Side-chain changes in a nanobody against major tail protein V

The target was major tail protein V from Gammaproteobacteria, possibly a single domain of it. The site was a patch of strands and loops, with small hydrophobic side chains among a few aromatic, polar and charged ones.

Target sequence: MFRGWVSSIGKAVTAKEVITRTVKVTNVGRPSMAEDRSTVTAATGMTVTPASASVVKGQSTTLTVAFQPEGVTDKSFRAVSSDKTKATVSVSGMTITVNGVAAGKVNIPVVSGNGEFAAVAEITVTAS

Starting nanobody: EVQLVESGGGLVQAGGSLRLSCAASGFTDSNRIMGWYRQAPGKQRVVVASIWPGDTTIYPDSVKGRFTISRDNAKNTVYLQMNSLKPEDTAVYYCAKWVYGGTYRAHWGQGTQVTVSS

Structure prediction before any mutation:
Amino acid sequence: MFRGWVSSIGKAVTAKEVITRTVKVTNVGRPSMAEDRSTVTAATGMTVTPASASVVKGQSTTLTVAFQPEGVTDKSFRAVSSDKTKATVSVSGMTITVNGVAAGKVNIPVVSGNGEFAAVAEITVTAS
Amino acid sequence: EVQLVESGGGLVQAGGSLRLSCAASGFTDSNRIMGWYRQAPGKQRVVVASIWPGDTTIYPDSVKGRFTISRDNAKNTVYLQMNSLKPEDTAVYYCAKWVYGGTYRAHWGQGTQVTVSS
Repeated sequence: MFRGWVSSIGKAVTAKEVITRTVKVTNVGRPSMAEDRSTVTAATGMTVTPASASVVKGQSTTLTVAFQPEGVTDKSFRAVSSDKTKATVSVSGMTITVNGVAAGKVNIPVVSGNGEFAAVAEITVTAS
Repeated sequence: EVQLVESGGGLVQAGGSLRLSCAASGFTDSNRIMGWYRQAPGKQRVVVASIWPGDTTIYPDSVKGRFTISRDNAKNTVYLQMNSLKPEDTAVYYCAKWVYGGTYRAHWGQGTQVTVSS
């Protein structure tokens, strides 16, 4: 049996070096699905989609973090930009917003809160 | 066979310093994503530091400025320099290496105890 962290994380901090941690209070579903709250669905993977994207400087694009399978209890993660002079990131929910700053390539490392999974997206920032 | 071996834990007074080491062996992948997590009694395992290709690092605010992750790729070793230690830093510290196999999954060391006394 696997037990994850049950807490609510809901903070997005806009800054190129800031890591957003989402704290989530895990609850069981509807009354007909209000079975035991000690049940933890452990992730078998974490993905960031798309795995690569382009953004024009001065514009933004988004990446989506997903845990597998659906219904995973602990969906917390941290994300950073490998070069904040090229692109900055902010997180809201399961969405990473990537803001293009200057032309170049940059990686967006993502690690799950409990550390079991990691992912990387590649962002190309273009001049136009 | 893959292996992560931590060392450098121990008992230290508040305000003191420790340096942890983690030697990795048996890994055939070229990825160099490694890190440190800690687990206090009765608590969940939480991030302390991770280091990524190009030496991008991730730290939670609770240790930022006090802890520094670094590595020696020639020795397949990652380090955690811990300064200005506080009693709340008391935990078992685990080394992690993330390996790709459809997704990146962590391999964990056995852990090393760090105890900070007031």

However plausible they look, all structures and binding effects here were computed, not measured. Numbering runs sequentially along each chain, not by an antibody scheme. Each variant was built on the best design so far, called the parent sequence.

1. With tyrosine in place of Trp98 in CDR3, the binder was predicted to grip the target more tightly. The smaller ring gave up target Val111 but still lay against Gly115, Phe117 and Ala118 and hydrogen-bonded to the Gly115 backbone. As the pose shifted, binder Tyr37 lost a hydrogen bond to target Ser112, while binder Arg105 gained a possibly helpful salt bridge to target Glu116. The change was kept.

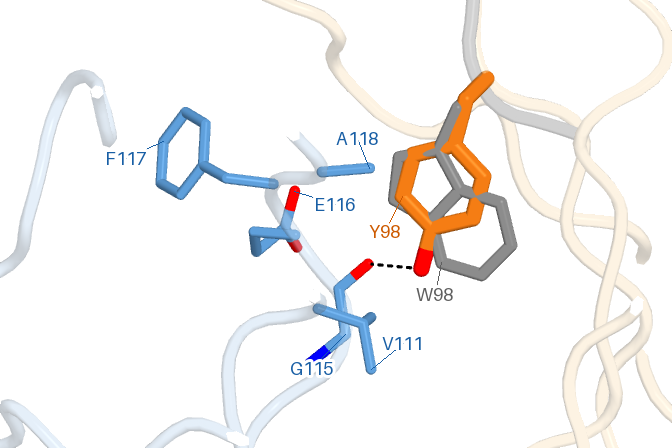
Tyrosine (orange) in place of Trp98 (gray, overlaid on the new pose), with target Val111 and Gly115 through Ala118 in blue. Throughout, dashed lines are the polar contacts of just the one model drawn; a bond that most other predictions lack is treated as absent in the text.

2. With arginine in place of Gly101 in CDR3, predicted engagement remained about steady. Neither residue made lasting contact with the target, so the added charge apparently had no partner. Glycine stayed.

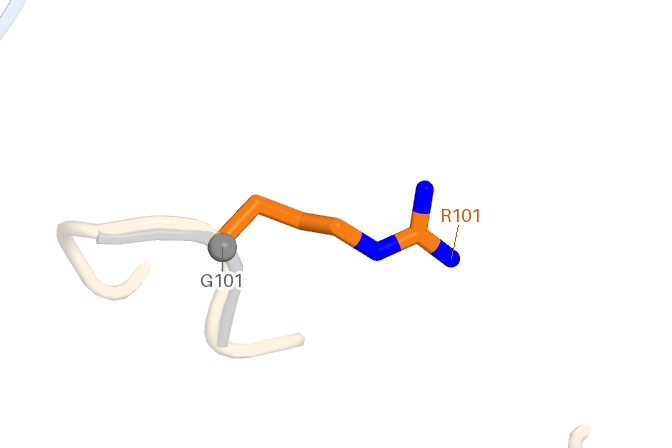
Arginine in place of Gly101, with no target residue near enough to draw.

3. As long as it carried phenylalanine in place of Trp52 in CDR2, the binder was expected to outbind the parent sequence. Tryptophan had covered target Pro109, Val110, Val111, Ala118 and Ala119, whereas phenylalanine settled on Pro109, Ala118 and Val120. The pose moved, bringing binder Val47 onto target Gly115 and binder Ile58 onto target Val110, though binder Trp108 lost its hydrogen bond to target Glu116. The compact ring may have fitted this hydrophobic patch better, and it was carried forward.

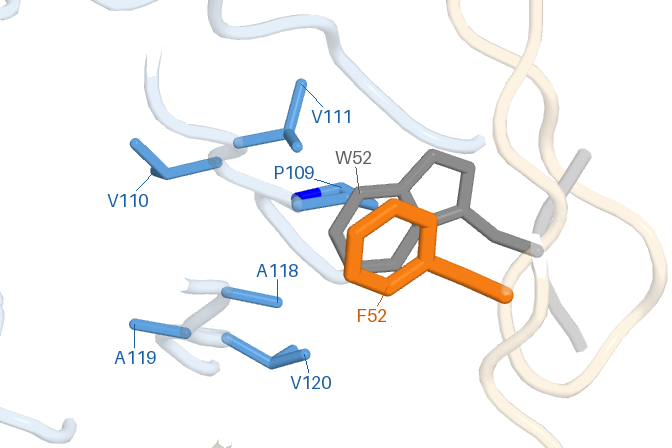
Phenylalanine in place of Trp52, with target Pro109 through Val111 and Ala118 through Val120.

4. Leucine in place of Phe52 was flagged for a predicted affinity loss. In a shifted pose, leucine held on to target Pro109 but not Ala118 or Val120. Hydrophobicity without the ring's breadth seemed insufficient, and phenylalanine stayed.

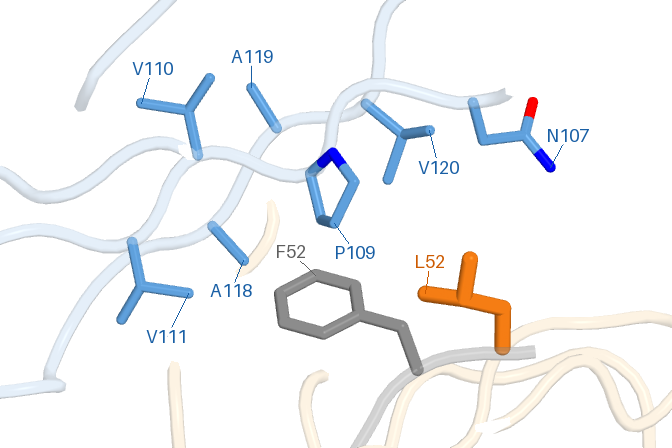
Leucine in place of Phe52, with target residues including Pro109, Ala118 and Val120.

5. The form with aspartate in place of Pro53 in CDR2 gripped more tightly in the prediction. Neither residue touched the target steadily, but the pose adjusted, and the binder's framework Val47 gained contact and a backbone hydrogen bond with target Gly113. Any benefit was probably indirect, perhaps through a change in loop shape. Aspartate joined the parent sequence.

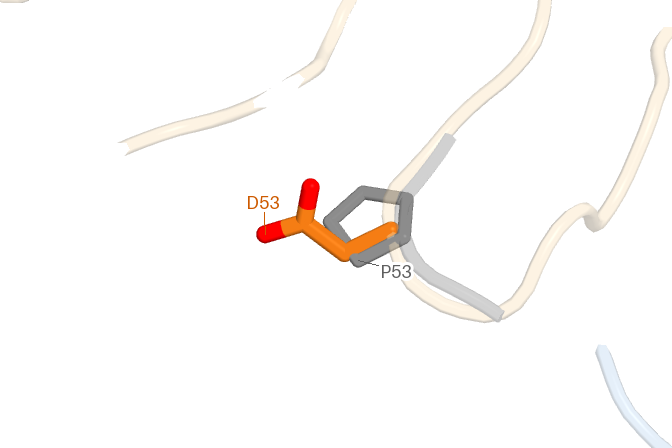
Aspartate in place of Pro53, with no target residue within drawing range.

6. With tyrosine in place of Phe52, modelled engagement faded sharply. The ring still met target Pro109 but left Ala118 and Val120, and binder Val47 came off target Gly115. Tyrosine adds only a hydroxyl, which was probably hard to accommodate against this nonpolar surface. The change was dropped.

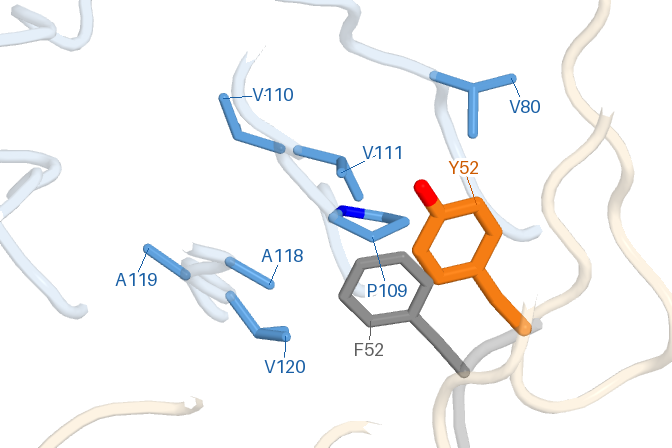
Tyrosine in place of Phe52, with target residues including Val80, Pro109, Ala118 and Val120.

7. With methionine in place of His107 in CDR3, the binder was expected to track the parent sequence closely. Neither side chain had a stable target contact, which fitted the neutral result. Histidine was retained.

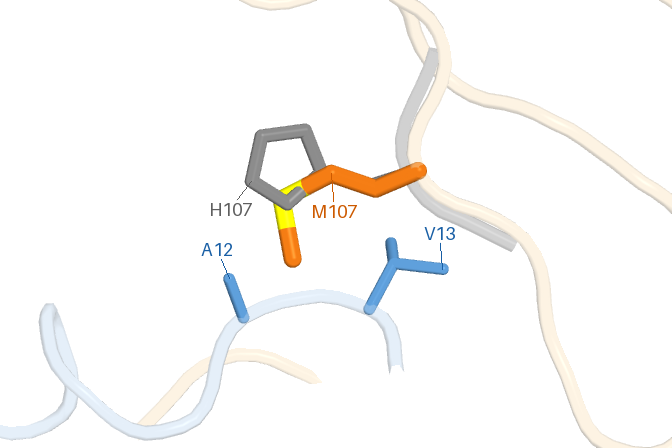
Methionine in place of His107, with target Ala12 and Val13.

8. Asparagine in place of Thr57 in CDR2 drew a flag for a large predicted affinity loss. Both residues merely grazed target Val80, so their own contacts did not explain it. Elsewhere, binder Val47 lost its packing against target Gly113 and Gly115, and binder Ile58 left target Val110. Threonine favors extended backbone and may have helped position its neighbors. It stayed.

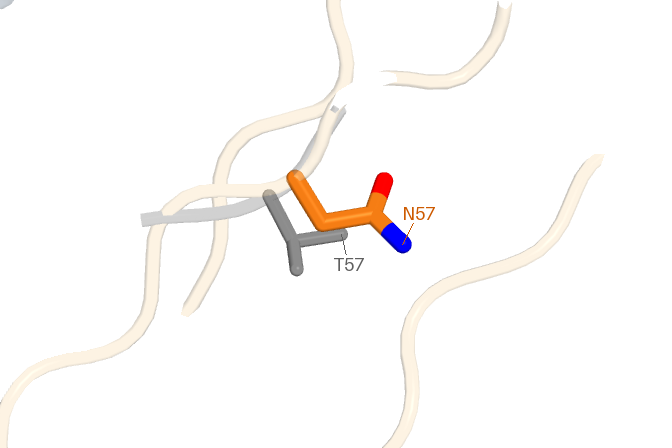
Asparagine in place of Thr57, with no target residue close enough to show.

9. The form with tryptophan in place of Tyr98, a return to the starting residue, was computed to grip less tightly. Tryptophan matched tyrosine's contacts and regained target Val111, but binder Thr103 slipped off target Gly45. This agreed with the first variant, suggesting that the extra bulk was unhelpful in both backgrounds. Tyrosine remained.

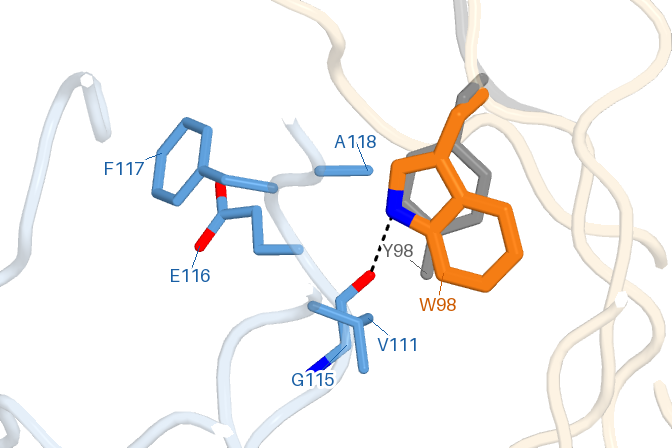
Tryptophan in place of Tyr98, with target Val111 and Gly115 through Ala118.

10. With valine in place of Ala106 in CDR3, predicted engagement fell steeply. Valine still touched target Glu116 but lost alanine's backbone hydrogen bond to it. The pose shifted, and binder Thr103 lost both its contact with target Gly45 and its hydrogen bond to the Met46 backbone. A branched side chain probably crowded a spot where the main chains needed to approach closely. Alanine was kept.

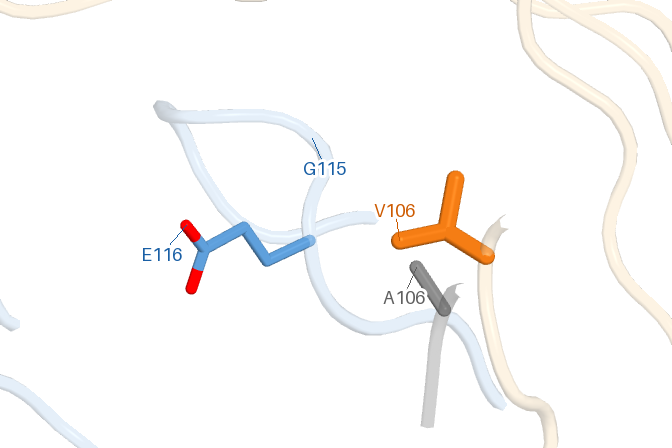
Valine in place of Ala106, with target Gly115 and Glu116.

11. As long as it included tryptophan in place of Ile58 in CDR2, the binder was expected to underperform the parent sequence. Isoleucine had spanned target Arg78, Val80, Pro109, Val110 and Val111, while tryptophan reached only Arg78 and Val80. In the altered pose, binder Tyr37 and Ser50 hydrogen-bonded to target Arg78, but this apparently did not repay the lost hydrophobic packing. The variant was set aside.

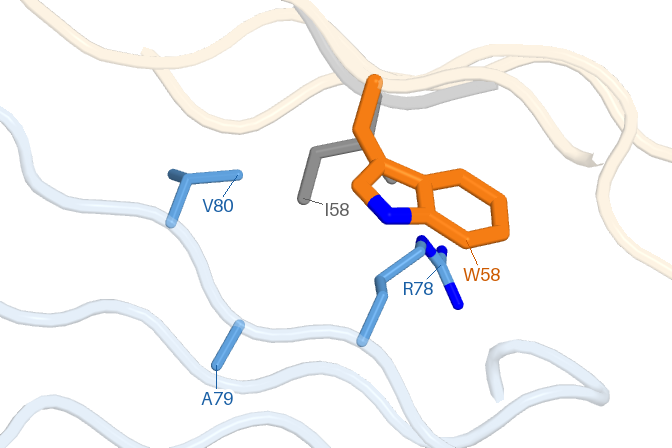
Tryptophan in place of Ile58, with target Arg78, Ala79 and Val80.

12. Histidine in place of Thr56 in CDR2 was flagged for a large computed loss of affinity. Threonine had rested against target Ser82 and Pro109, and histidine kept only Ser82. Binder Val47 also lost packing with target Gly113 and Gly115, as did binder Pro60 with target Arg78. The ring may have been too bulky here, and threonine stayed.

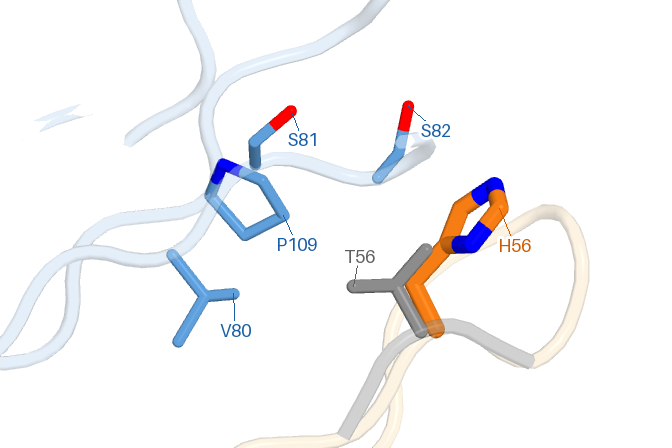
Histidine in place of Thr56, with target Val80, Ser81, Ser82 and Pro109.

13. The form with aspartate in place of Tyr104 in CDR3 was predicted to grip far less tightly. The backbone hydrogen bond with target Ala118 survived, but packing against that residue vanished. The pose moved, and binder Val47 lost its hold on target Gly113 and Gly115. A short, charged group was presumably a poor substitute for a ring beside alanine's methyl. The change was discarded.

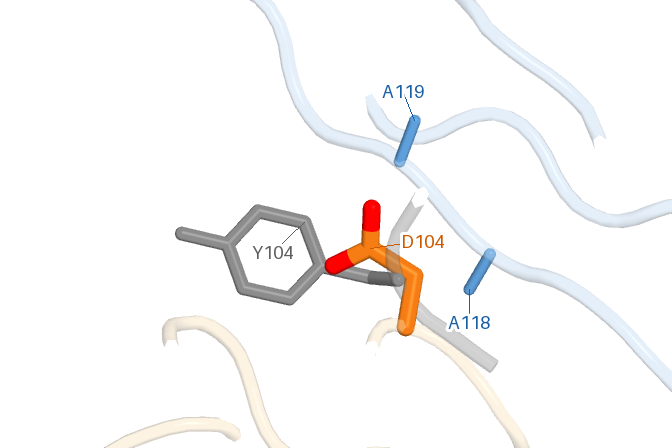
Aspartate in place of Tyr104, with target Ala118 and Ala119.

14. With isoleucine in place of Phe52, modelled engagement weakened greatly. Like leucine, isoleucine reached target Pro109 but missed Ala118 and Val120. The shifted pose also separated binder Val47 from target Gly113 and Gly115. This again pointed to a need for phenylalanine's flat shape, and the parent sequence stood.

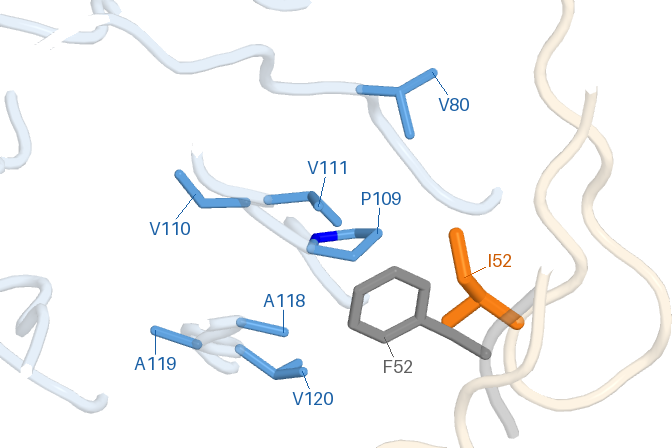
Isoleucine in place of Phe52, with target residues including Pro109, Ala118 and Val120.

15. With valine in place of Tyr104, the binder was expected to fall short of the parent sequence. Valine preserved both the packing and the backbone hydrogen bond with target Ala118. However, the pose shifted and binder Thr103 lost its hydrogen bond to target Met46, which may have contributed. Tyrosine stayed.

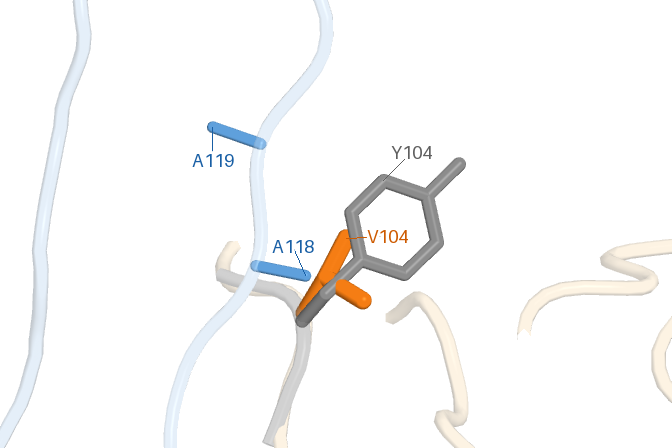
Valine in place of Tyr104, with target Ala118 and Ala119.

16. Arginine in place of Phe52 raised a flag for a large predicted affinity loss. The complex could not be modelled reliably, so there were no new contacts to compare. A charged side chain was plausibly ill suited to target Pro109, Ala118 and Val120, where phenylalanine had sat. The change was not kept.

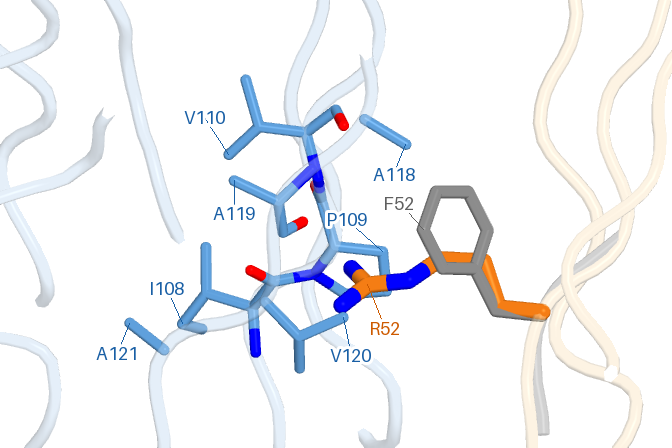
Arginine in place of Phe52, laid onto the earlier design's pose, with target residues including Pro109, Ala118 and Val120.

17. The form with threonine in place of Tyr104 was computed to grip much less tightly. Like tyrosine, it touched target Ala118 and made the backbone hydrogen bond, so the contacts left the loss unexplained. Since the similarly shaped valine had cost less, and aspartate had also cost heavily, short polar side chains seemed especially unwelcome. Tyrosine was retained.

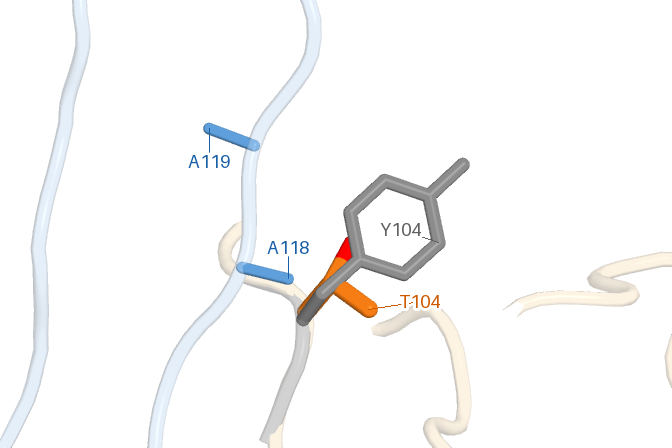
Threonine in place of Tyr104, with target Ala118 and Ala119.

The best design overall combined tyrosine in place of Trp98, phenylalanine in place of Trp52 and aspartate in place of Pro53. It was predicted to bind far better than the starting nanobody, with a confidently modelled interface.

Final sequence: EVQLVESGGGLVQAGGSLRLSCAASGFTDSNRIMGWYRQAPGKQRVVVASIFDGDTTIYPDSVKGRFTISRDNAKNTVYLQMNSLKPEDTAVYYCAKYVYGGTYRAHWGQGTQVTVSS

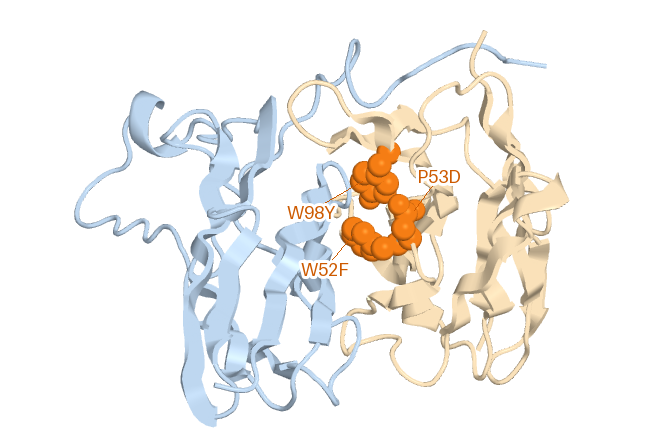
The final complex, with the target pale blue, the binder pale orange and the side chains that differ from the start as orange spheres.

For this target, the predictions favored closely fitted hydrophobic packing from CDR2. Binder position 52 did best with phenylalanine over target Pro109, Ala118 and Val120. Isoleucine at 58 covered the neighboring valines, threonines at 56 and 57 beat their replacements, and aspartate at 53 appeared to help indirectly.

In CDR3, they favored tyrosine at 98 against target Gly115, Phe117 and Ala118, tyrosine at 104 and a small alanine at 106. Hydrogen bonds to the target backbone linked binder Thr103, Tyr104, Ala106 and framework Val47 to target Met46, Ala118, Glu116 and Gly113, respectively, while binder Arg105 paired with Glu116's charge. The predictions argued against aliphatic, polar or oversized residues at 52, bulky rings at 56 and 58, branching at 106 and short side chains at 104, especially polar ones.